# An antibody Fv against a DUF1902 protein

The surface this antibody Fv covers is mostly one helix, acidic at its start and more aromatic and hydrophobic further along, together with a neighbouring strand and loops. It belongs to a DUF1902 domain-containing protein from Campylobacterales.

Target sequence: MPAIFTANVEESDNDTWVIRLTDTEDTRQVICKDMDDFSKQLALMSEDYGSDIEVQWSKDDDVTDEHFYELHQQMAKIKEDLDLDD

Starting Fv: VH: QVQLVESGGGVVRPGRSLRLSCAASGFKFSAKDMNWVRQAPGKGLEWVAYISSKGRNKYYRDSVKGRFTISRDDSKNTLYLQMNSLRTEDTAVYYCARQSVEFISWGSYAIYLDVWGLGTTVTVSS VL: DIVMTQSPLSLSVTPGEPASISCRSSQSVKDSDGVTFLDWYLQKPGHSPQLLIYLVSNRFSGVPDRFSGSGSGTEYTLKISRVEAEDVGVYYCMQLLQHPYTFGQGTKLEIK

The two are predicted to dock like this:
């Protein structure tokens, strides 16, 4: 059974957004400023689980569609950079 | 209850102007991209215009570009379509439609038009 | 512009029998991540359109499981396994890959 993390996107000050990353096993929680920060924090929080993890995404009702697209642009950039380095 | 209600339609002569309104309720209007879609009598659906949630991006079908302007006032939860230089081929029922997004997987998401208004009728005739 | 072409434009079905509606796109509606932006909408007589299926095959909330979507490349199909009287109306496919968003011409479903 994978360890379940939740990642909730939230509006923040000054037309920005953050990701609230939560380990559902022990309720540890961190606020990630972007997808690079998310990747780092997830790696740190999941060290003891190895690769047997699952991330469940959600967003608050007030998260704008434009911020939702920005998140996905960052996700695509990370995936593309890994493909180039690999 | 999630709802969209259009108003401002009517009968006008070619070359005149109309402003359509779409009143939103029951959801966070400021978070959502919005669309206008029209339907000429006895015809199919035709996309007209799009505005992003922050109003930064607007797109129009070619046949209305330069004549129609989409806008939004988030303090009033209202979407607008200003229609100038109206032509007989603009005769249609005009719907506003909410665009929604959903997570699928890493880097992948869905877009769909999940809430539609009741429509308002615009008739352009001489 | 991406042209969406539906067939048939009209069909008449005995209640309880299946129905199948085709939609063809003039070019791919798949993005660089492999997601295919193809929706199906139903407009019942005298009503506004309503979403049935998004991303080719995903049923929207509250849509009965007798509706299913499939397809790949440029060919897509909406199937109704057992047509009911409430299914009467006009069915539209729509691409949302790029602006301008475009609809098919519509397929009118009637009951015999």
């Amino acid at each position: 059974m994978p360890a379940i993390f939740t990642a909730n996107v939230e509006e923040s000050d000054n037309d920005t957004w953050v990701i609230r990353l939560t380990d559902t096993e022990d309720t540890r929680q961190v606020i990630c400023k972007d997808m690079d920060d998310f990747s780092k924090q997830l790696a740190l929080m999941s060290e003891d689980y190895g690769s047997d993890i699952e991330v469940q995404w959600s967003k608050d009702d007030d998260v704008t569609d434009e911020h939702f697209y920005e998140l996905h642009q960052q996700m695509a950039k990370i995936k593309e950079d890994l493909d180039l380095d690999d | 209850q999630v709802q969209l209600v259009e108003s401002g339609g009517g009968v006008v002569r070619p070359g005149r102007s109309l402003r359509l309104s779409c009143a939103a309720s029951g959801f966070k209007f400021s978070a959502k991209d919005m669309n206008w879609v029209r339907q000429a009598p006895g015809k199919g659906l035709e996309w007209v215009a799009y505005i992003s949630s922050k109003g930064r991006n607007k797109y129009y079908r070619d046949s209305v570009k330069g004549r129609f302007t989409i806008s939004r006032d988030d303090s009033k939860n209202t979407l607008y379509l200003q229609m100038n230089s109206l032509r007989t081929e603009d005769t249609a029922v005009y719907y506003c439609a909410r665009q929604s997004v959903e997570f699928i997987s890493w880097g992948s998401y869905a877009i769909y038009l999940d809430v539609w208004g009741l429509g308002t009728t615009v008739t352009v005739s001489s | 512009d991406i042209v969406m072409t539906q067939s048939p434009l009209s069909l008449s079905v005995t209640p309880g029998e299946p129905a199948s509606i085709s939609c063809r796109s003039s070019q791919s509606v798949k993005d660089s991540d492999g997601v295919t932006f193809l929706d199906w909408y139903l407009q019942k007589p005298g009503h506004s359109p309503q979403l049935l299926i998004y991303l080719v095959s995903n049923r929207f909330s509250g849509v009965p499981d007798r509706f299913s979507g499939s397809g790949s490349g440029t060919e897509y199909t909406l199937k109704i396994s057992r047509v009911e009287a409430e299914d009467v109306g006009v069915y539209y496919c729509m691409q949302l890959l790029q602006h301008p968003y475009t609809f098919g011409q519509g397929t009118k479903l009637e009951i015999k």

Every structure and every effect on binding described here comes from computation, not from experiment. Binder residues carry H: or L: for the heavy or light chain, and target residues have no prefix. Numbering runs sequentially along each chain and follows no antibody scheme. Each candidate is made from the best design so far, the parent sequence, and compared with it.

## CDR-H3 and the hydrophobic patch

The first candidate, H:W106F, ranks better than the starting Fv. H:Trp106 lies against Met35, Met75 and Ile78 and hydrogen-bonds to the Met75 backbone. Phenylalanine gives up that bond but keeps the packing, and adds both contact and a backbone hydrogen bond with Lys79, which also gains a salt bridge to L:Asp33. The smaller ring may settle more easily on this patch. The mutation is carried forward.

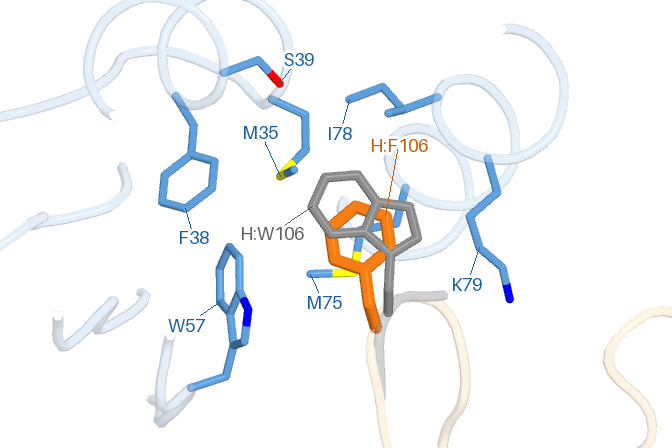
H:W106F beside Met35, Met75, Ile78 and Lys79, with the old side chain gray, the new one orange and target residues blue. These views use one predicted model apiece and draw its polar contacts as dashes; the text goes by what most predictions agree on, which may be fewer bonds.

With H:I104Y, the modelled interface deteriorates. Neither side chain makes steady contact with the target, yet H:Val101 loses Asp65, H:Phe106 loses Ile78, and the L:Asp33 salt bridge disappears. The effect is probably indirect, through the shape of the loop. Isoleucine stays.

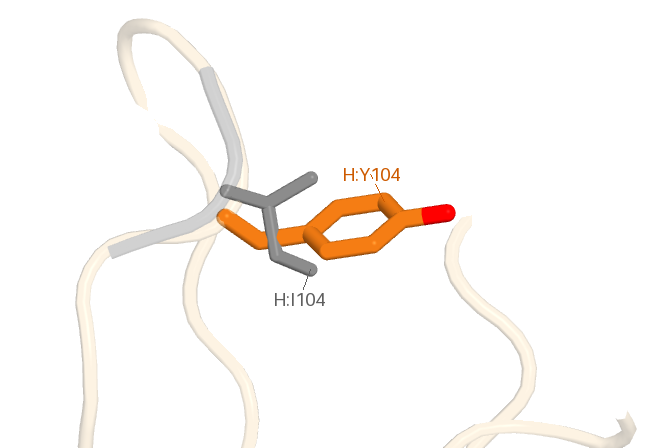
H:I104Y, with no target residue near enough to be drawn.

## Around the acidic start of the helix

H:K54R is predicted to boost binding and enters the parent sequence. In CDR-H2, arginine keeps the lysine's salt bridge to Asp15 and its packing against Glu66. The Thr64 contact goes, as do hydrogen bonds to Glu66 from this residue's backbone and from H:Ser53. A guanidinium group generally pairs well with carboxylates, but the contacts do not explain the gain.

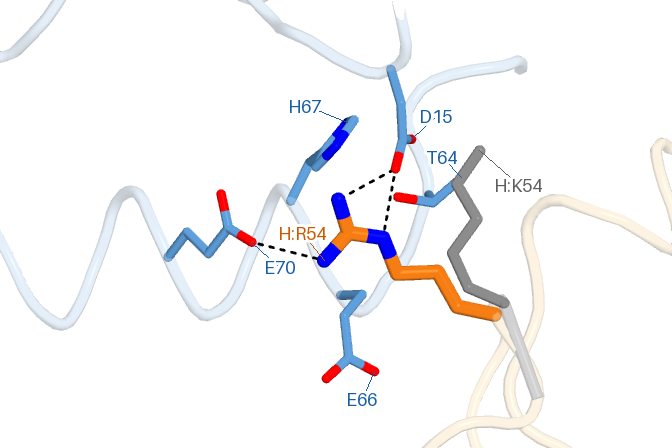
H:K54R among Asp15, Thr64, Glu66, His67 and Glu70.

The next candidate combines H:K28I, H:N57Y and H:Q99K, and the modelled interface improves. H:Ile28 rests on Asp61 as well as Asp62, where lysine reaches only Asp62. H:Tyr57 lies against Glu66, which asparagine only grazes, and H:Lys99 preserves the glutamine's hydrogen bond to Tyr69. The H:Ser53 backbone also gains a bond to Glu66. Broader packing may help, although no single mutation can be credited. All three are kept.

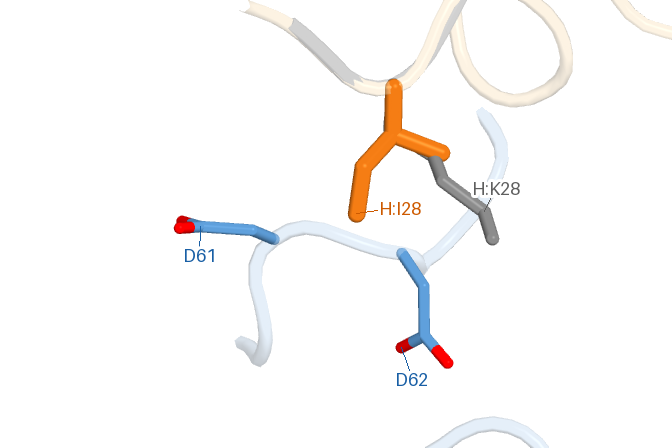
H:K28I next to Asp61 and Asp62.

Together, H:R56S, L:D33Q and L:V35L rank worse and are dropped. H:Arg56 forms salt bridges with Glu66 and Glu70, whereas serine offers a hydrogen bond to Glu66. L:Asp33 now only brushes Lys79, and the glutamine replacing it meets Ala76 and bonds to Glu80. Neither L:Val35 nor L:Leu35 holds a target contact. H:Phe106 also loses its backbone bond to Lys79, so several causes are possible.

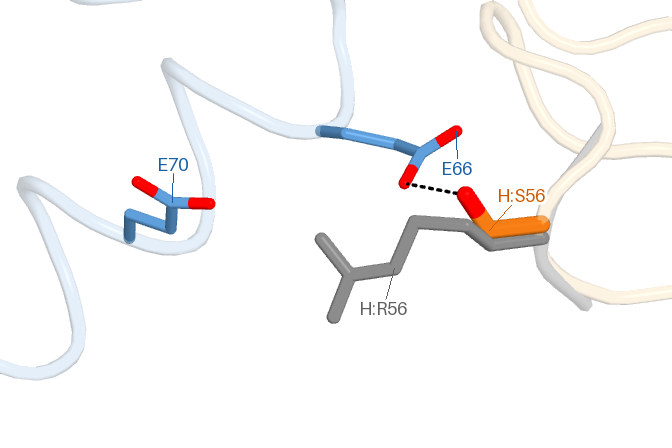
H:R56S, from the triple mutant, with Glu66 and Glu70.

H:R56S alone leaves the ranking about the same, and the parent sequence keeps arginine. Serine bonds to Glu66 through both side chain and backbone, while H:Arg54 takes over the salt bridge to Glu70. That apparent compensation suggests the preceding loss involves the light-chain mutations, alone or in combination with the serine.

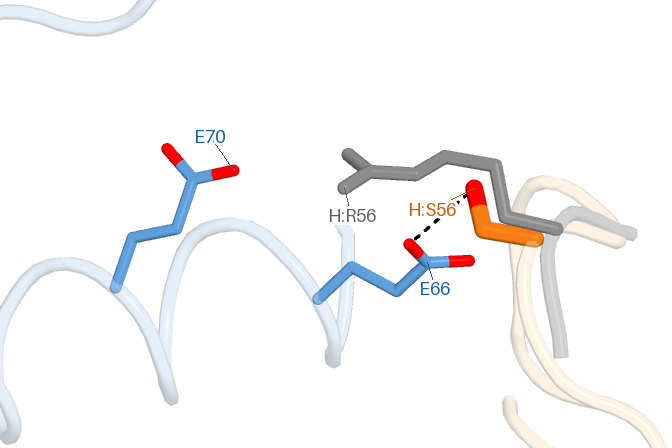
H:R56S as a single mutation, with Glu66 and Glu70.

H:G55S makes little difference to predicted binding and is not retained. Glycine is only in marginal contact with Glu66, and serine has no steady partner. The backbones of H:Ser53 and H:Arg54 lose their bonds to Glu66, apparently at little cost.

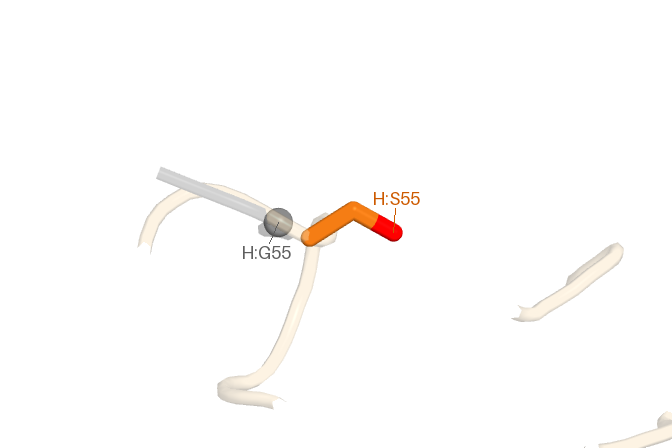
H:G55S, with no target residue within drawing distance.

## The Met75 patch and the Asp62 loop

Restoring tryptophan with H:F106W is predicted to diminish binding. The indole covers everything the phenyl ring does, reaches Phe38 too, and regains the bond to the Met75 backbone. However, the backbone bond to Lys79 goes, along with that from H:Ser53 to Glu66. Touching more of the target seems to matter less here than how the loop sits. Phenylalanine, now preferred in two backgrounds, remains.

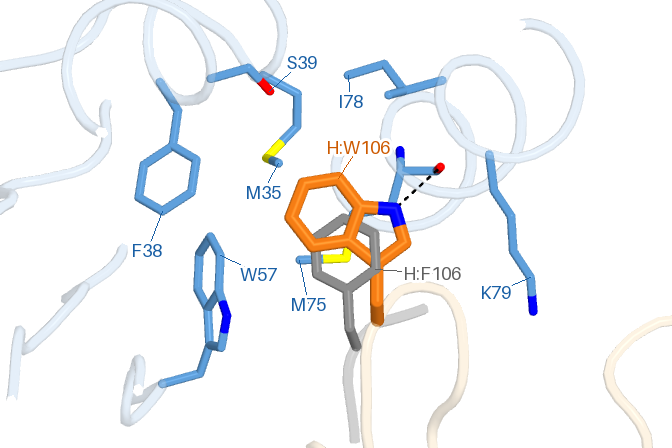
H:F106W against Met35, Phe38, Met75, Ile78 and Lys79.

In CDR-H1, H:A31G ranks worse. Both residues make a backbone-to-backbone hydrogen bond with Asp65, but only alanine packs against Asp62. Removing the methyl group probably costs that fit and may loosen the loop, so alanine is kept.

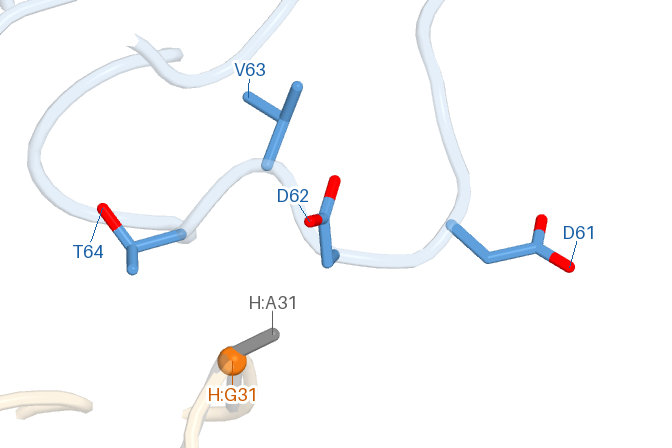
H:A31G alongside Asp61, Asp62, Val63 and Thr64.

## The helix face at Glu66 and Tyr69

When H:G55A, H:R56N and H:V101W are made together, the modelled interface deteriorates sharply. H:Ala55, like glycine, hardly meets Glu66, and H:Asn56 trades the arginine's salt bridges for a hydrogen bond to that residue. H:Trp101 keeps the valine's contacts with Asp65, Phe68 and Tyr69 and adds a bond to Asp65, but Tyr69 loses its bonds to both H:Asp33 and H:Lys99. Since serine is tolerated at H:55 and H:56, crowding by tryptophan is a plausible cause, though it is not tested alone. None is carried forward.

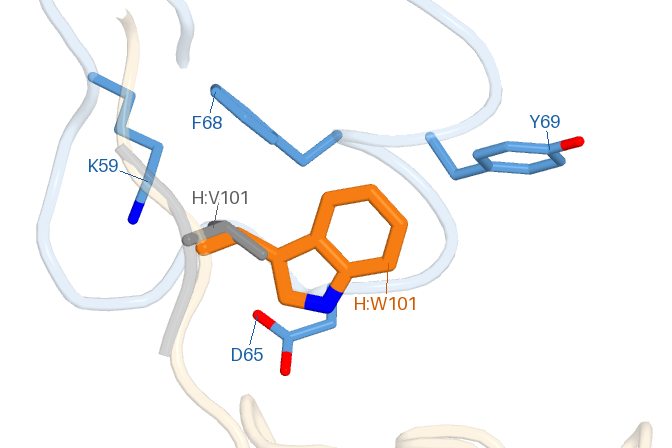
H:V101W with Lys59, Asp65, Phe68 and Tyr69.

H:S52G ranks about level with the parent sequence, which stays as it is. Serine's hydrogen bond and packing with Glu66 shrink to a glancing contact. H:Arg54 again picks up a salt bridge to Glu70, which may offset the loss.

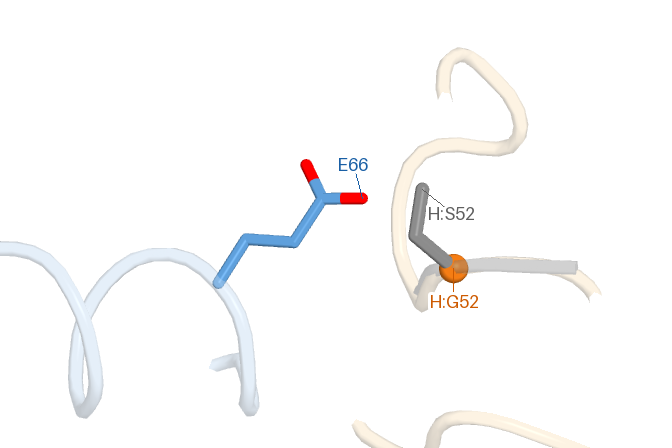
H:S52G beside Glu66.

The modelled interface also holds steady with H:Y57R, and tyrosine is retained. Despite its positive charge, arginine forms no salt bridge and only skims Glu66, where the ring packs. H:Arg54 loses its hold on Glu66 as well, and H:Ser53 its backbone bond. Extra charge near an acidic surface need not bring a benefit.

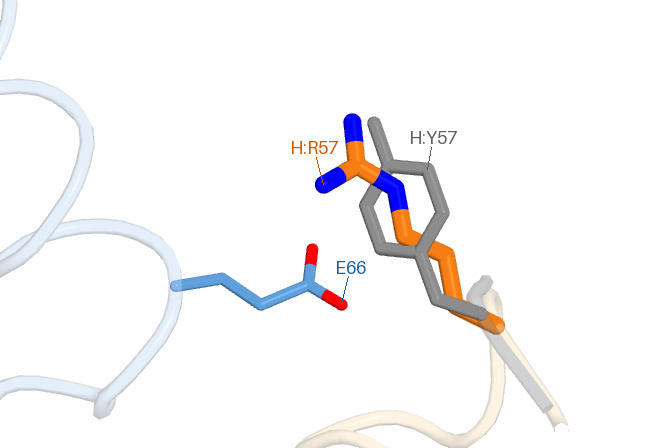
H:Y57R beside Glu66.

## The CDR-H3 footprint and the flanking loops

H:F103L ranks far worse and is discarded. Phenylalanine spans the strand residues Trp57, Ser58 and Lys59 and the helix residues Phe68, Leu71 and His72. Leucine reaches only Trp57 and Phe68. Further along the loop, H:Gly107 gains a backbone bond to His72 while H:Phe106 loses its bond to Lys79. Filling this groove appears to take a broad, flat ring.

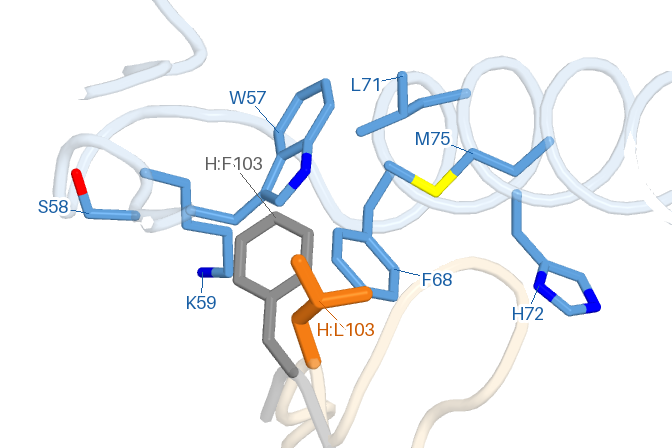
H:F103L among Trp57, Ser58, Lys59, Phe68, Leu71 and His72.

H:A31D is predicted to diminish binding greatly, so alanine stays. Aspartate keeps the Asp65 backbone bond and extends the packing from Asp62 to Val63 and Thr64. But it places a carboxylate against an already acidic loop, and H:Ile28 loses Asp61 while H:Tyr57 loses Glu66. Repulsion and crowding are likely causes. Taken with the glycine result, this points to a small, neutral side chain.

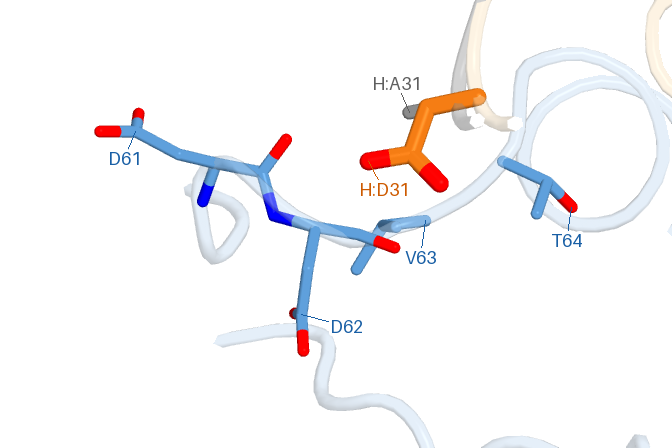
H:A31D facing Asp61, Asp62, Val63 and Thr64.

A candidate carrying H:R54K, H:G107A and H:Y109F ranks worse and is set aside. Lysine keeps the Asp15 salt bridge but lacks the hydrogen bond that arginine now makes to His67. H:Ala107 bonds to His72 through its backbone and rests on Met75, both of which glycine scarcely reaches. H:Phe109 keeps the tyrosine's packing with Phe68, Tyr69 and His72. Elsewhere, H:Asp33 loses its bond to Tyr69, and H:Phe103 exchanges His72 for Val9 and Met75. The result fits the earlier preference for H:Arg54, but the three effects cannot be separated.

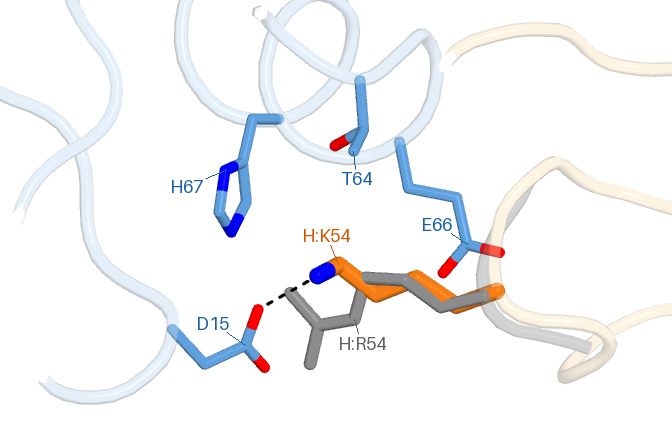
H:R54K with Asp15, Thr64, Glu66 and His67.

With H:F106I, the modelled interface deteriorates markedly, and phenylalanine is kept. Its packing with Met35, Met75 and Ile78 and its backbone bond to Lys79 all vanish, leaving only a faint contact with Lys79. Both aromatic residues engage this patch, so the shorter, β-branched isoleucine probably lacks the reach or shape.

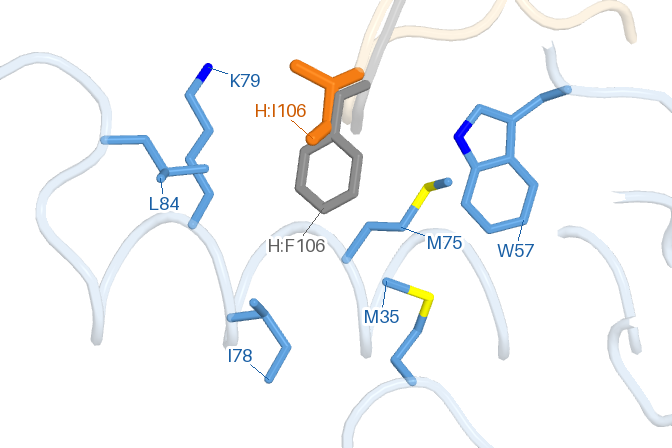
H:F106I near Met35, Trp57, Met75, Ile78 and Lys79.

## The whole interface

The best design carries H:K28I, H:K54R, H:N57Y, H:Q99K and H:W106F, with the light chain unchanged. It ranks far better than the starting Fv, and its interface is predicted with confidence.

Final Fv: VH: QVQLVESGGGVVRPGRSLRLSCAASGFIFSAKDMNWVRQAPGKGLEWVAYISSRGRYKYYRDSVKGRFTISRDDSKNTLYLQMNSLRTEDTAVYYCARKSVEFISFGSYAIYLDVWGLGTTVTVSS VL: DIVMTQSPLSLSVTPGEPASISCRSSQSVKDSDGVTFLDWYLQKPGHSPQLLIYLVSNRFSGVPDRFSGSGSGTEYTLKISRVEAEDVGVYYCMQLLQHPYTFGQGTKLEIK

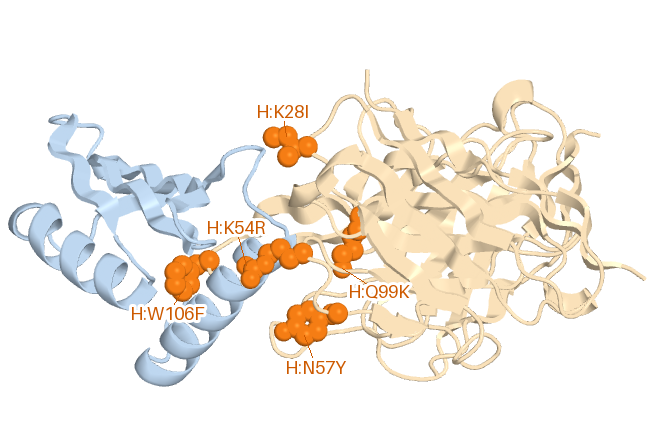
The final complex, with the target pale blue, the binder pale orange and side chains that differ from the start as orange spheres.

The predictions favor two aromatic anchors in CDR-H3: H:Phe103 in the groove lined by Trp57 and Phe68, and H:Phe106 on the patch around Met35 and Met75. Alongside them, H:Val101 and H:Tyr109 cover Phe68 and Tyr69, while H:Asp33 and H:Lys99 hydrogen-bond to Tyr69, although none of these four is varied alone.

On the acidic side, the predictions favor a small, neutral H:Ala31 against Asp62 and H:Arg54 paired with Asp15. H:Ile28, H:Tyr57 and H:Lys99 are supported only as a group. The CDR-H2 residues around Glu66 are more forgiving, with H:52, H:55, H:56 and H:57 each tolerating a substitution.

The changes to avoid are aliphatic replacements for either anchor, the larger tryptophan at H:106, glycine or aspartate at H:31, tyrosine at H:104 despite its lack of direct contact, and possibly added bulk at H:101.